The target is protein A33 from Vaccinia virus.

Target sequence: STTQYDHKESCNGLYYQGSCYILHSDYQMFSDAAANCTAESSTLPNKSDVMITWLIDYVEDTWGSDGNPITKTTSDYQDSDVSQEVRKYFCVKTMN

Starting binder: LNLKGLSPKERENEIDTLIQQIRFTINFVREEKRAAGRPVSARDERLFRRAEALADRVERRGDLAAASEADVARLDRFRQRLIAVAKRN

This is the structural model for those sequences.
Amino acid sequence: STTQYDHKESCNGLYYQGSCYILHSDYQMFSDAAANCTAESSTLPNKSDVMITWLIDYVEDTWGSDGNPITKTTSDYQDSDVSQEVRKYFCVKTMN
Amino acid sequence: LNLKGLSPKERENEIDTLIQQIRFTINFVREEKRAAGRPVSARDERLFRRAEALADRVERRGDLAAASEADVARLDRFRQRLIAVAKRN
């Protein structure tokens, strides 16, 4: 069976609506974080998927799939050139 | 956290998710402190123990959907406090 309960038990991270959000606490530049997630058959979180959910409390200020830190607002991250910043990140995998 | 209008199954899922968040956050802080070679503070350990004890009590009853509104609110307050601890580290 592929029930939500079975998938949640398989998720070594935060489970939300069929996806598993796995924290990587190593600090990486965006491009390296994205590559690490891809190597795990995963992606960085999409801001629109998480912004209005309880997940926002965990993913705020971690890398988003658009190359910016995820924020609690709809405003784009505006204050700095993020290309040299390092941040923690989550990798997201759909649990089928 | 608003559970009004949820079916028993939906309520069960939301409370289970709340407990998942609590346990995840506590484990995250403990692992970060262990990796840094530092102990979790006495204040934070008391918070962890209290949150775990409530979560354990709610789970041991065997029917998450039946958890009282007071216990749910208390769990949610623990979750918020735990996130604050995690962000300080």

All structures and binding effects described here are computational predictions, with no experimental measurement behind them.

What does N13D+T17F, in the binder's first helix, do to the complex? It is predicted to stabilize it, and both mutations are kept. T17 lay against target W54, whereas the larger F17 reaches target L14, Y16 and M51. Binder position 13 gives up a faint touch on target K8. The pose shifts, and binder E14 gains a hydrogen bond to target Y16. Covering nonpolar surface with a ring is a plausible benefit, though neither mutation is tested alone.

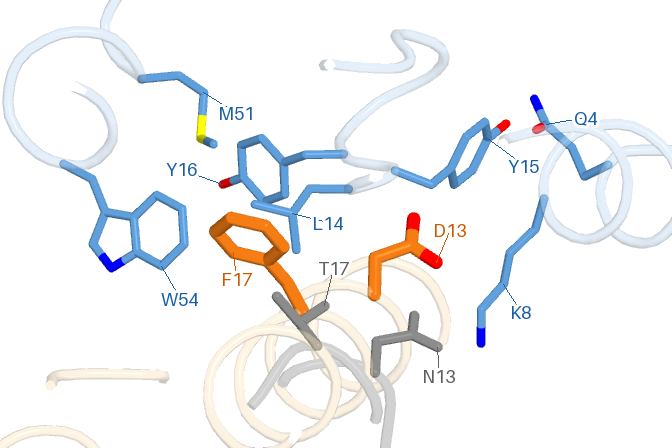
T17F and N13D near target K8, L14, Y16, M51 and W54, with old side chains gray, new ones orange and target residues blue. These views use one predicted model apiece and draw its polar contacts as dashes; the text counts only contacts that most of the models share.

How does D16Q+F24W, on the same helix, compare with the best design so far? It ranks far worse and is dropped. Binder D16 formed a salt bridge with target K8, and F24 nestled against target L14, W54 and Y58. The variant has no reliable predicted placement. Losing the charge, crowding in a larger ring, or both could be responsible.

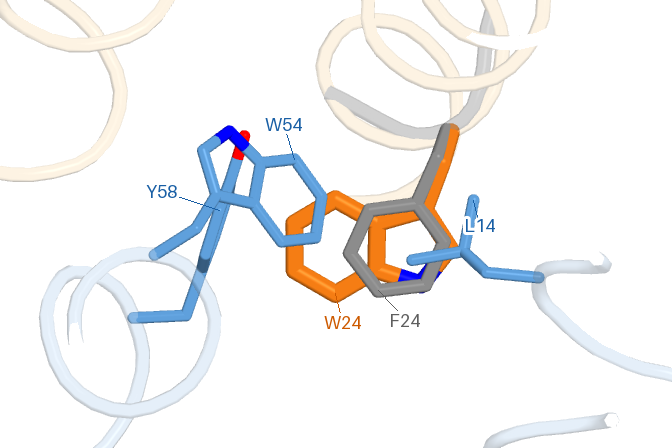
F24W laid onto the earlier pose, with target L14, W54 and Y58.

What happens when E14M+Q21L+T25I makes the first helix more hydrophobic? The design ranks better and becomes the best so far. The old side chains hydrogen-bonded to target Y16, W54 and Y58, respectively. Now M14 rests against target Y16, M51 and W54, L21 against W54 and Y58, and I25 against Y58. Together they suggest that this aromatic surface rewards nonpolar cover more than those hydrogen bonds, which water can also supply.

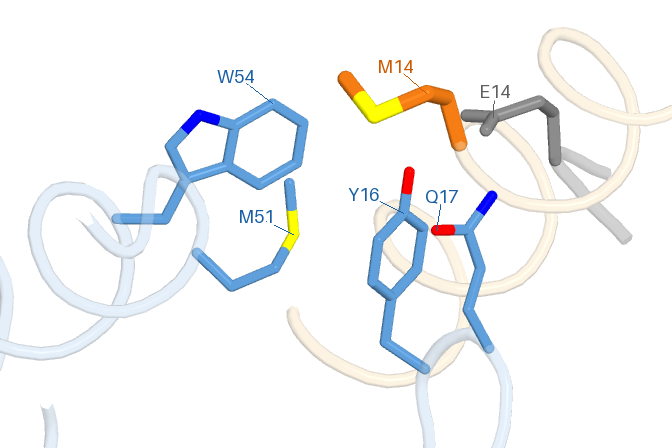
E14M beside target Y16, Q17, M51 and W54.

And what of Q20V, midway along that helix? It is predicted to destabilize the complex greatly, so Q20 stays. Glutamine lay against target Y15 and hydrogen-bonded to its backbone; with valine, no dependable pose emerges. A short, branched, nonpolar side chain probably lacks the reach and polarity that suit this spot.

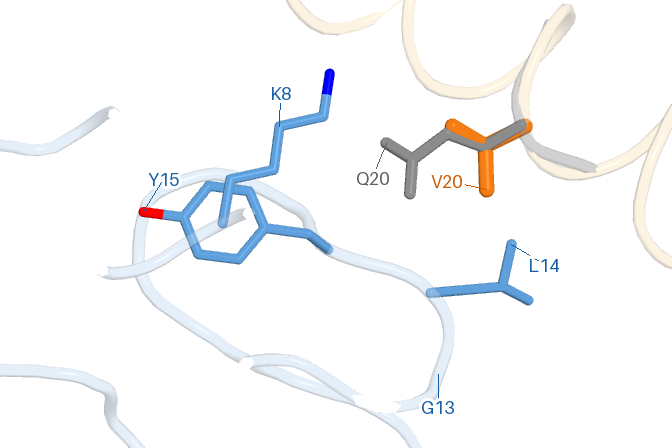
Q20V laid onto the earlier pose, with target K8, G13, L14 and Y15.

How does the first helix take D13E+Q20Y+L21F? The variant ranks worse and is set aside. E13 loses the contacts D13 had developed with target Y16 and Q17. Y20 retains the bond to the target's Y15 backbone, while F21 exchanges target W54 for L14. The salt bridge from binder D16 to target K8 also disappears, so the added rings may fit at their neighbors' expense.

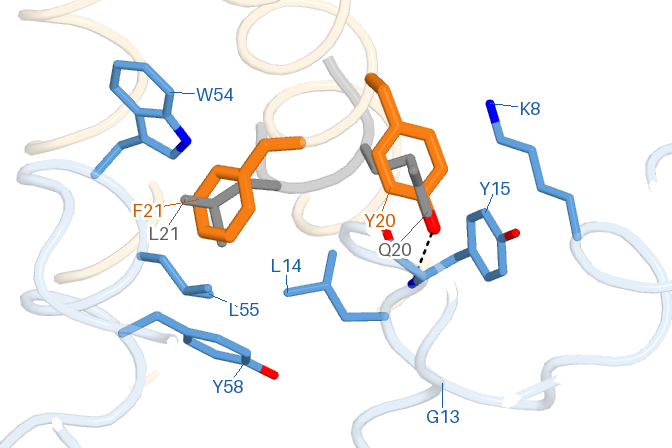
Q20Y and L21F among target K8, L14, Y15, W54 and Y58.

What follows from F28N, farther along the first helix? This mutation is predicted to stabilize the complex and is carried forward. F28 leaned on target Y58; N28 hydrogen-bonds to that tyrosine and touches target L23. Binder F24 also gains contact with target F90. A small amide may serve the tyrosine's hydroxyl better while leaving F24 room to settle.

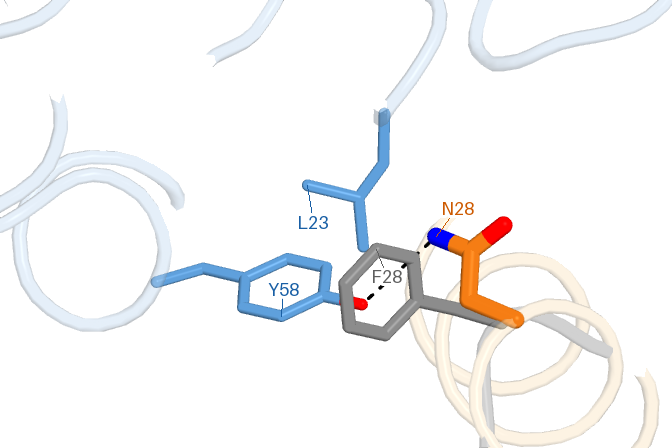
F28N with target L23 and Y58, the old binder laid onto the new pose.

Where does L18W+Q20M+I83D, spanning the first and third helices, leave the design? It ranks far worse, with no credible pose, and is discarded. Binder L18 touched target W54, Q20 bonded to the target's Y15 backbone, and I83 lay against target D57 and Y58. Extra bulk, a lost polar group and an acid placed beside target D57 are all possible causes.

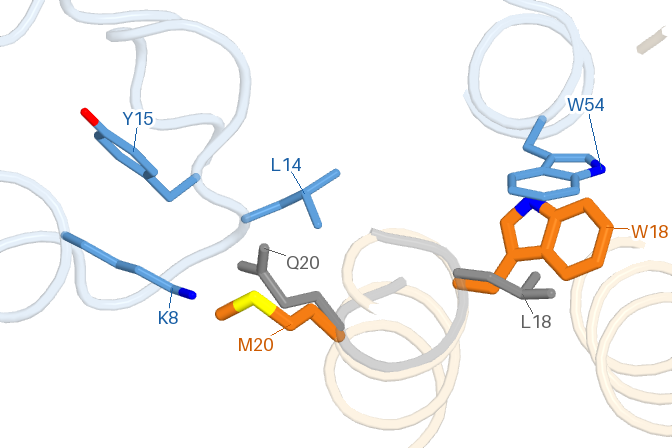
Q20M and L18W laid onto the earlier pose, with target K8, L14, Y15 and W54.

What is the effect of F17Y+F24A+I83L on those same helices? A large destabilization is predicted, and none of them is kept. Binder F17 contacted target L14, Y16 and W54, while F24 sat among target G13, L14, Y58 and F90. The variant cannot be placed with confidence. Removing the F24 ring is the most drastic change, but the added hydroxyl at 17 or the reshaped side chain at 83 may contribute.

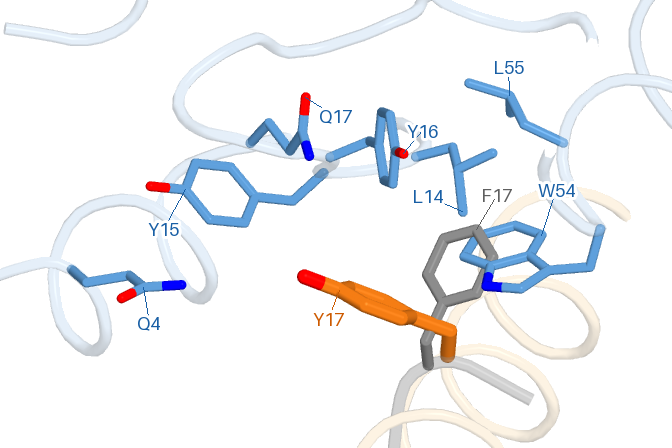
F17Y with target L14, Y15, Y16, W54 and L55.

How does M14E+P39K fare, pairing a first-helix reversion with a loop mutation? It ranks worse, leaving the best design so far in place. M14 rested on target W54; E14 still does and adds hydrogen bonds to target Y16 and W54, but binder N28 loses its bond to target Y58. Position 39 has no lasting target contact either way. Partly burying a charge may cost more than the new bonds repay, and losing proline could loosen the loop.

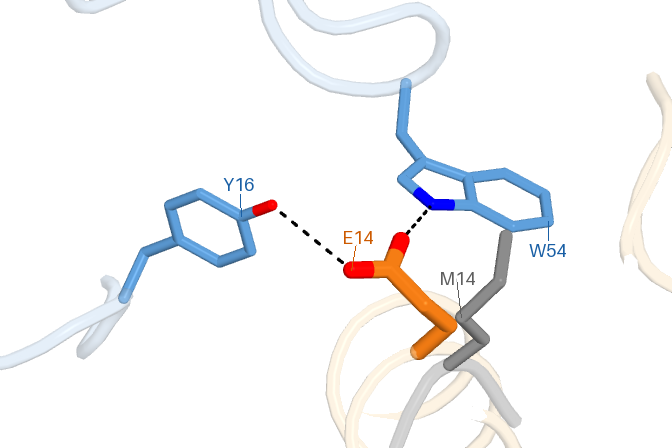
M14E beside target Y16 and W54.

What comes of Q20N+F24M in the first helix? The pair is predicted to destabilize the complex and is rejected. The shorter N20 loses the bond to the target's Y15 backbone and only grazes target K8 and L14. M24 keeps target G13, L14 and Y58 but misses F90. Similar polarity apparently does not make up for different reach and shape.

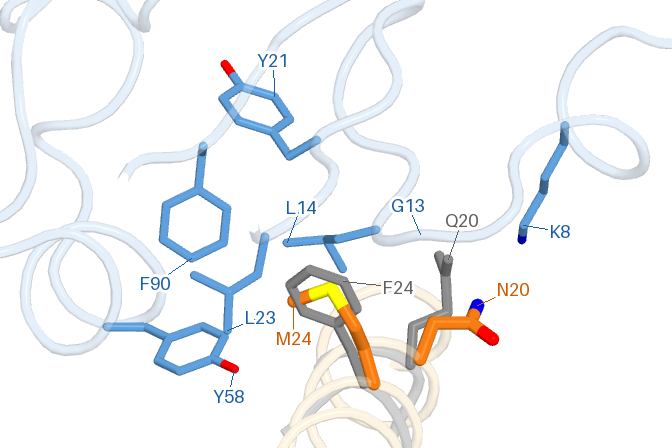
F24M and Q20N among target K8, G13, L14, Y58 and F90.

What does N2S+V58I do, in the binder's opening loop and second helix? It ranks better, and both mutations are retained. Neither position makes a steady target contact before or after, so the contacts do not explain the gain.

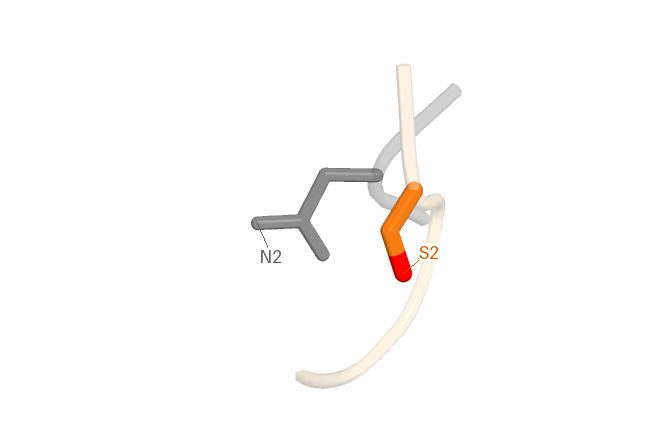
N2S, with no target residue close enough to draw.

How does L18R+Q20M+K87Y, across the first and third helices, affect the ranking? The design ranks far worse and is abandoned. Binder L18 covered target W54, Q20 by now only brushed the target, and K87 hydrogen-bonded to the backbone of target Y58 and E60. No trustworthy pose shows what replaces them. Putting a charge in leucine's place or removing lysine's amino group could each hurt, as could losing the amide at 20.

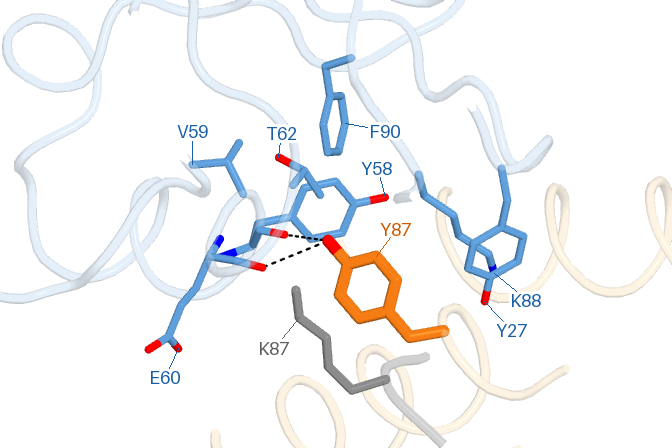
K87Y near target Y27, Y58, E60 and K88.

What about M14I+Q20F, both in the first helix? They are predicted to destabilize the complex severely and are not adopted. M14 had rested on target W54, and Q20 lay lightly by target K8, L14 and Y15; the variant finds no convincing placement. The result fits the earlier trouble with nonpolar residues at binder position 20, although the branched I14 may share the blame.

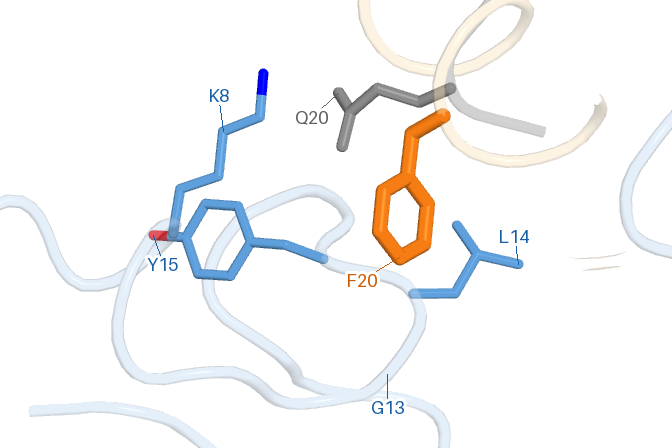
Q20F with target K8, G13, L14 and Y15.

How does the complex respond to F24G+K87E, in the first and third helices? This variant ranks far worse, lacks a reliable pose and is dropped. Glycine removes the ring that met target G13, L14, Y58 and F90, and it tends to weaken helices. Glutamate cannot donate lysine's hydrogen bonds to the target backbone and may repel target E60. Either mutation could explain the loss.

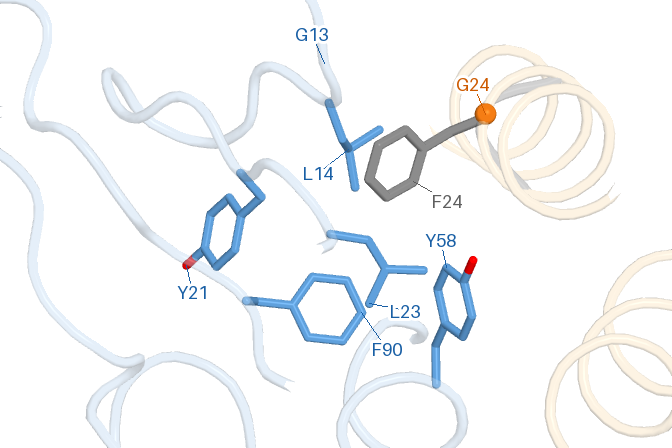
F24G laid onto the earlier pose, with target G13, L14, Y58 and F90.

What happens with R79I+I83N, both on the third helix? The prediction is a strong destabilization, so neither is kept. R79 formed a salt bridge with target D57, lay against target W54 and bonded to its backbone; I79 touches target Y58 instead. N83 scarcely reaches target D57 and Y58, where I83 had rested. The pose shifts and binder F24 loses target G13 and Y58, suggesting that the third helix helps position the first.

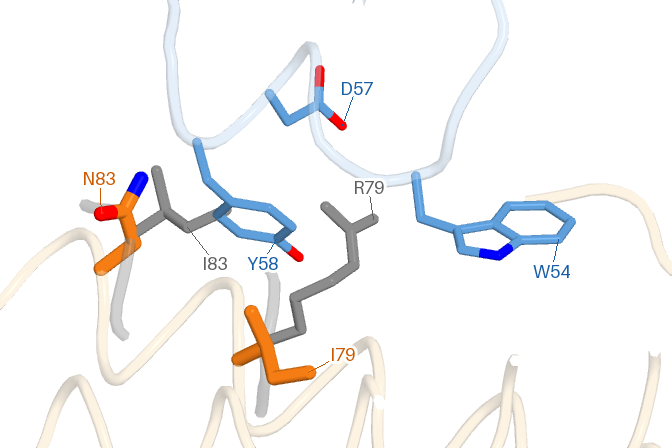
R79I and I83N beside target W54, D57 and Y58.

How does Q20E+I83S+N89Q fare, changing the first helix, third helix and tail? This step ranks better and is carried forward. E20, like Q20, only skims the target, though its charge may suit nearby target K8. S83 keeps target D57 but releases Y58, which binder A86 now contacts. N89 hardly touched the target, whereas the Q89 backbone hydrogen-bonds to target Y27. No single mutation can take the credit.

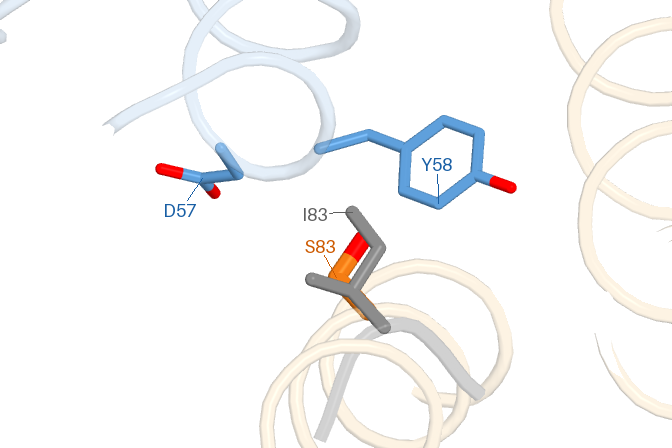
I83S beside target D57 and Y58.

What results from F17I+L21R+E32F along the first helix? The design ranks far worse, and the mutations are discarded. F17 and L21 together covered target L14, Y16, I52, W54 and L55, while E32 formed a salt bridge with target K88. No dependable pose is found. Plausible costs are the lost ring, a charge pushed into a hydrophobic patch and the broken salt bridge.

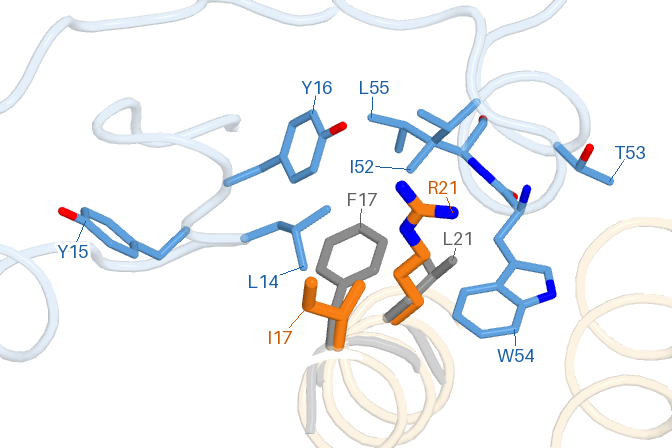
L21R and F17I laid onto the earlier pose, with target L14, Y16, I52, W54 and L55.

The best design overall carries N2S+N13D+E14M+T17F+Q20E+Q21L+T25I+F28N+V58I+I83S+N89Q. It ranks far better than the start, and its interface is predicted with confidence.

Final binder: LSLKGLSPKEREDMIDFLIELIRFIINNVREEKRAAGRPVSARDERLFRRAEALADRIERRGDLAAASEADVARLDRFRQRLSAVAKRQ

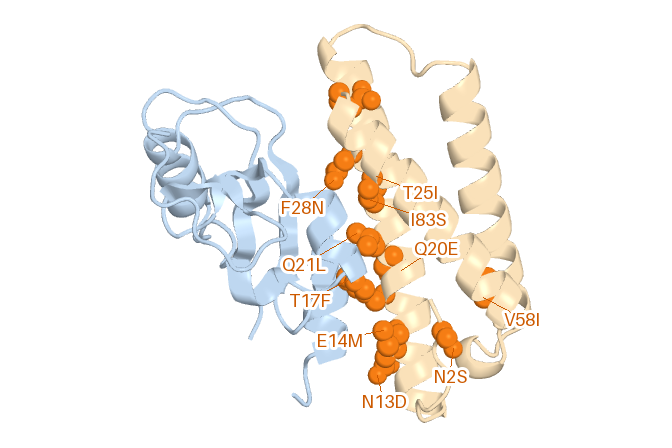
The whole final complex, with the target pale blue, the binder pale orange and side chains that differ from the start as orange spheres.

Against this target, the predictions favor a hydrophobic face on the binder's first helix, laid across target L14, Y16, W54 and Y58. Phenylalanines at binder positions 17 and 24 form its center, supported by nonpolar M14, L18, L21 and I25. Position 28 does better with a small amide that hydrogen-bonds to target Y58 than with another phenylalanine. Position 20 fares best with a long polar side chain, glutamine or glutamate, even when its contacts are faint.

Around that face, the predictions favor complementary charges: binder D16 with target K8, binder E32 with target K88, binder R79 with target D57, and binder K87 with target E60. Position 83 accommodates isoleucine or serine.

They argue against nonpolar, aromatic or shortened side chains at binder position 20, replacing F24 with anything larger or smaller, adding charge at 14, 18, 21 or 83, and removing the surrounding salt bridges. Only Q20V and F28N are tested alone, so the other preferences are inferences from combined mutations and modelled contacts.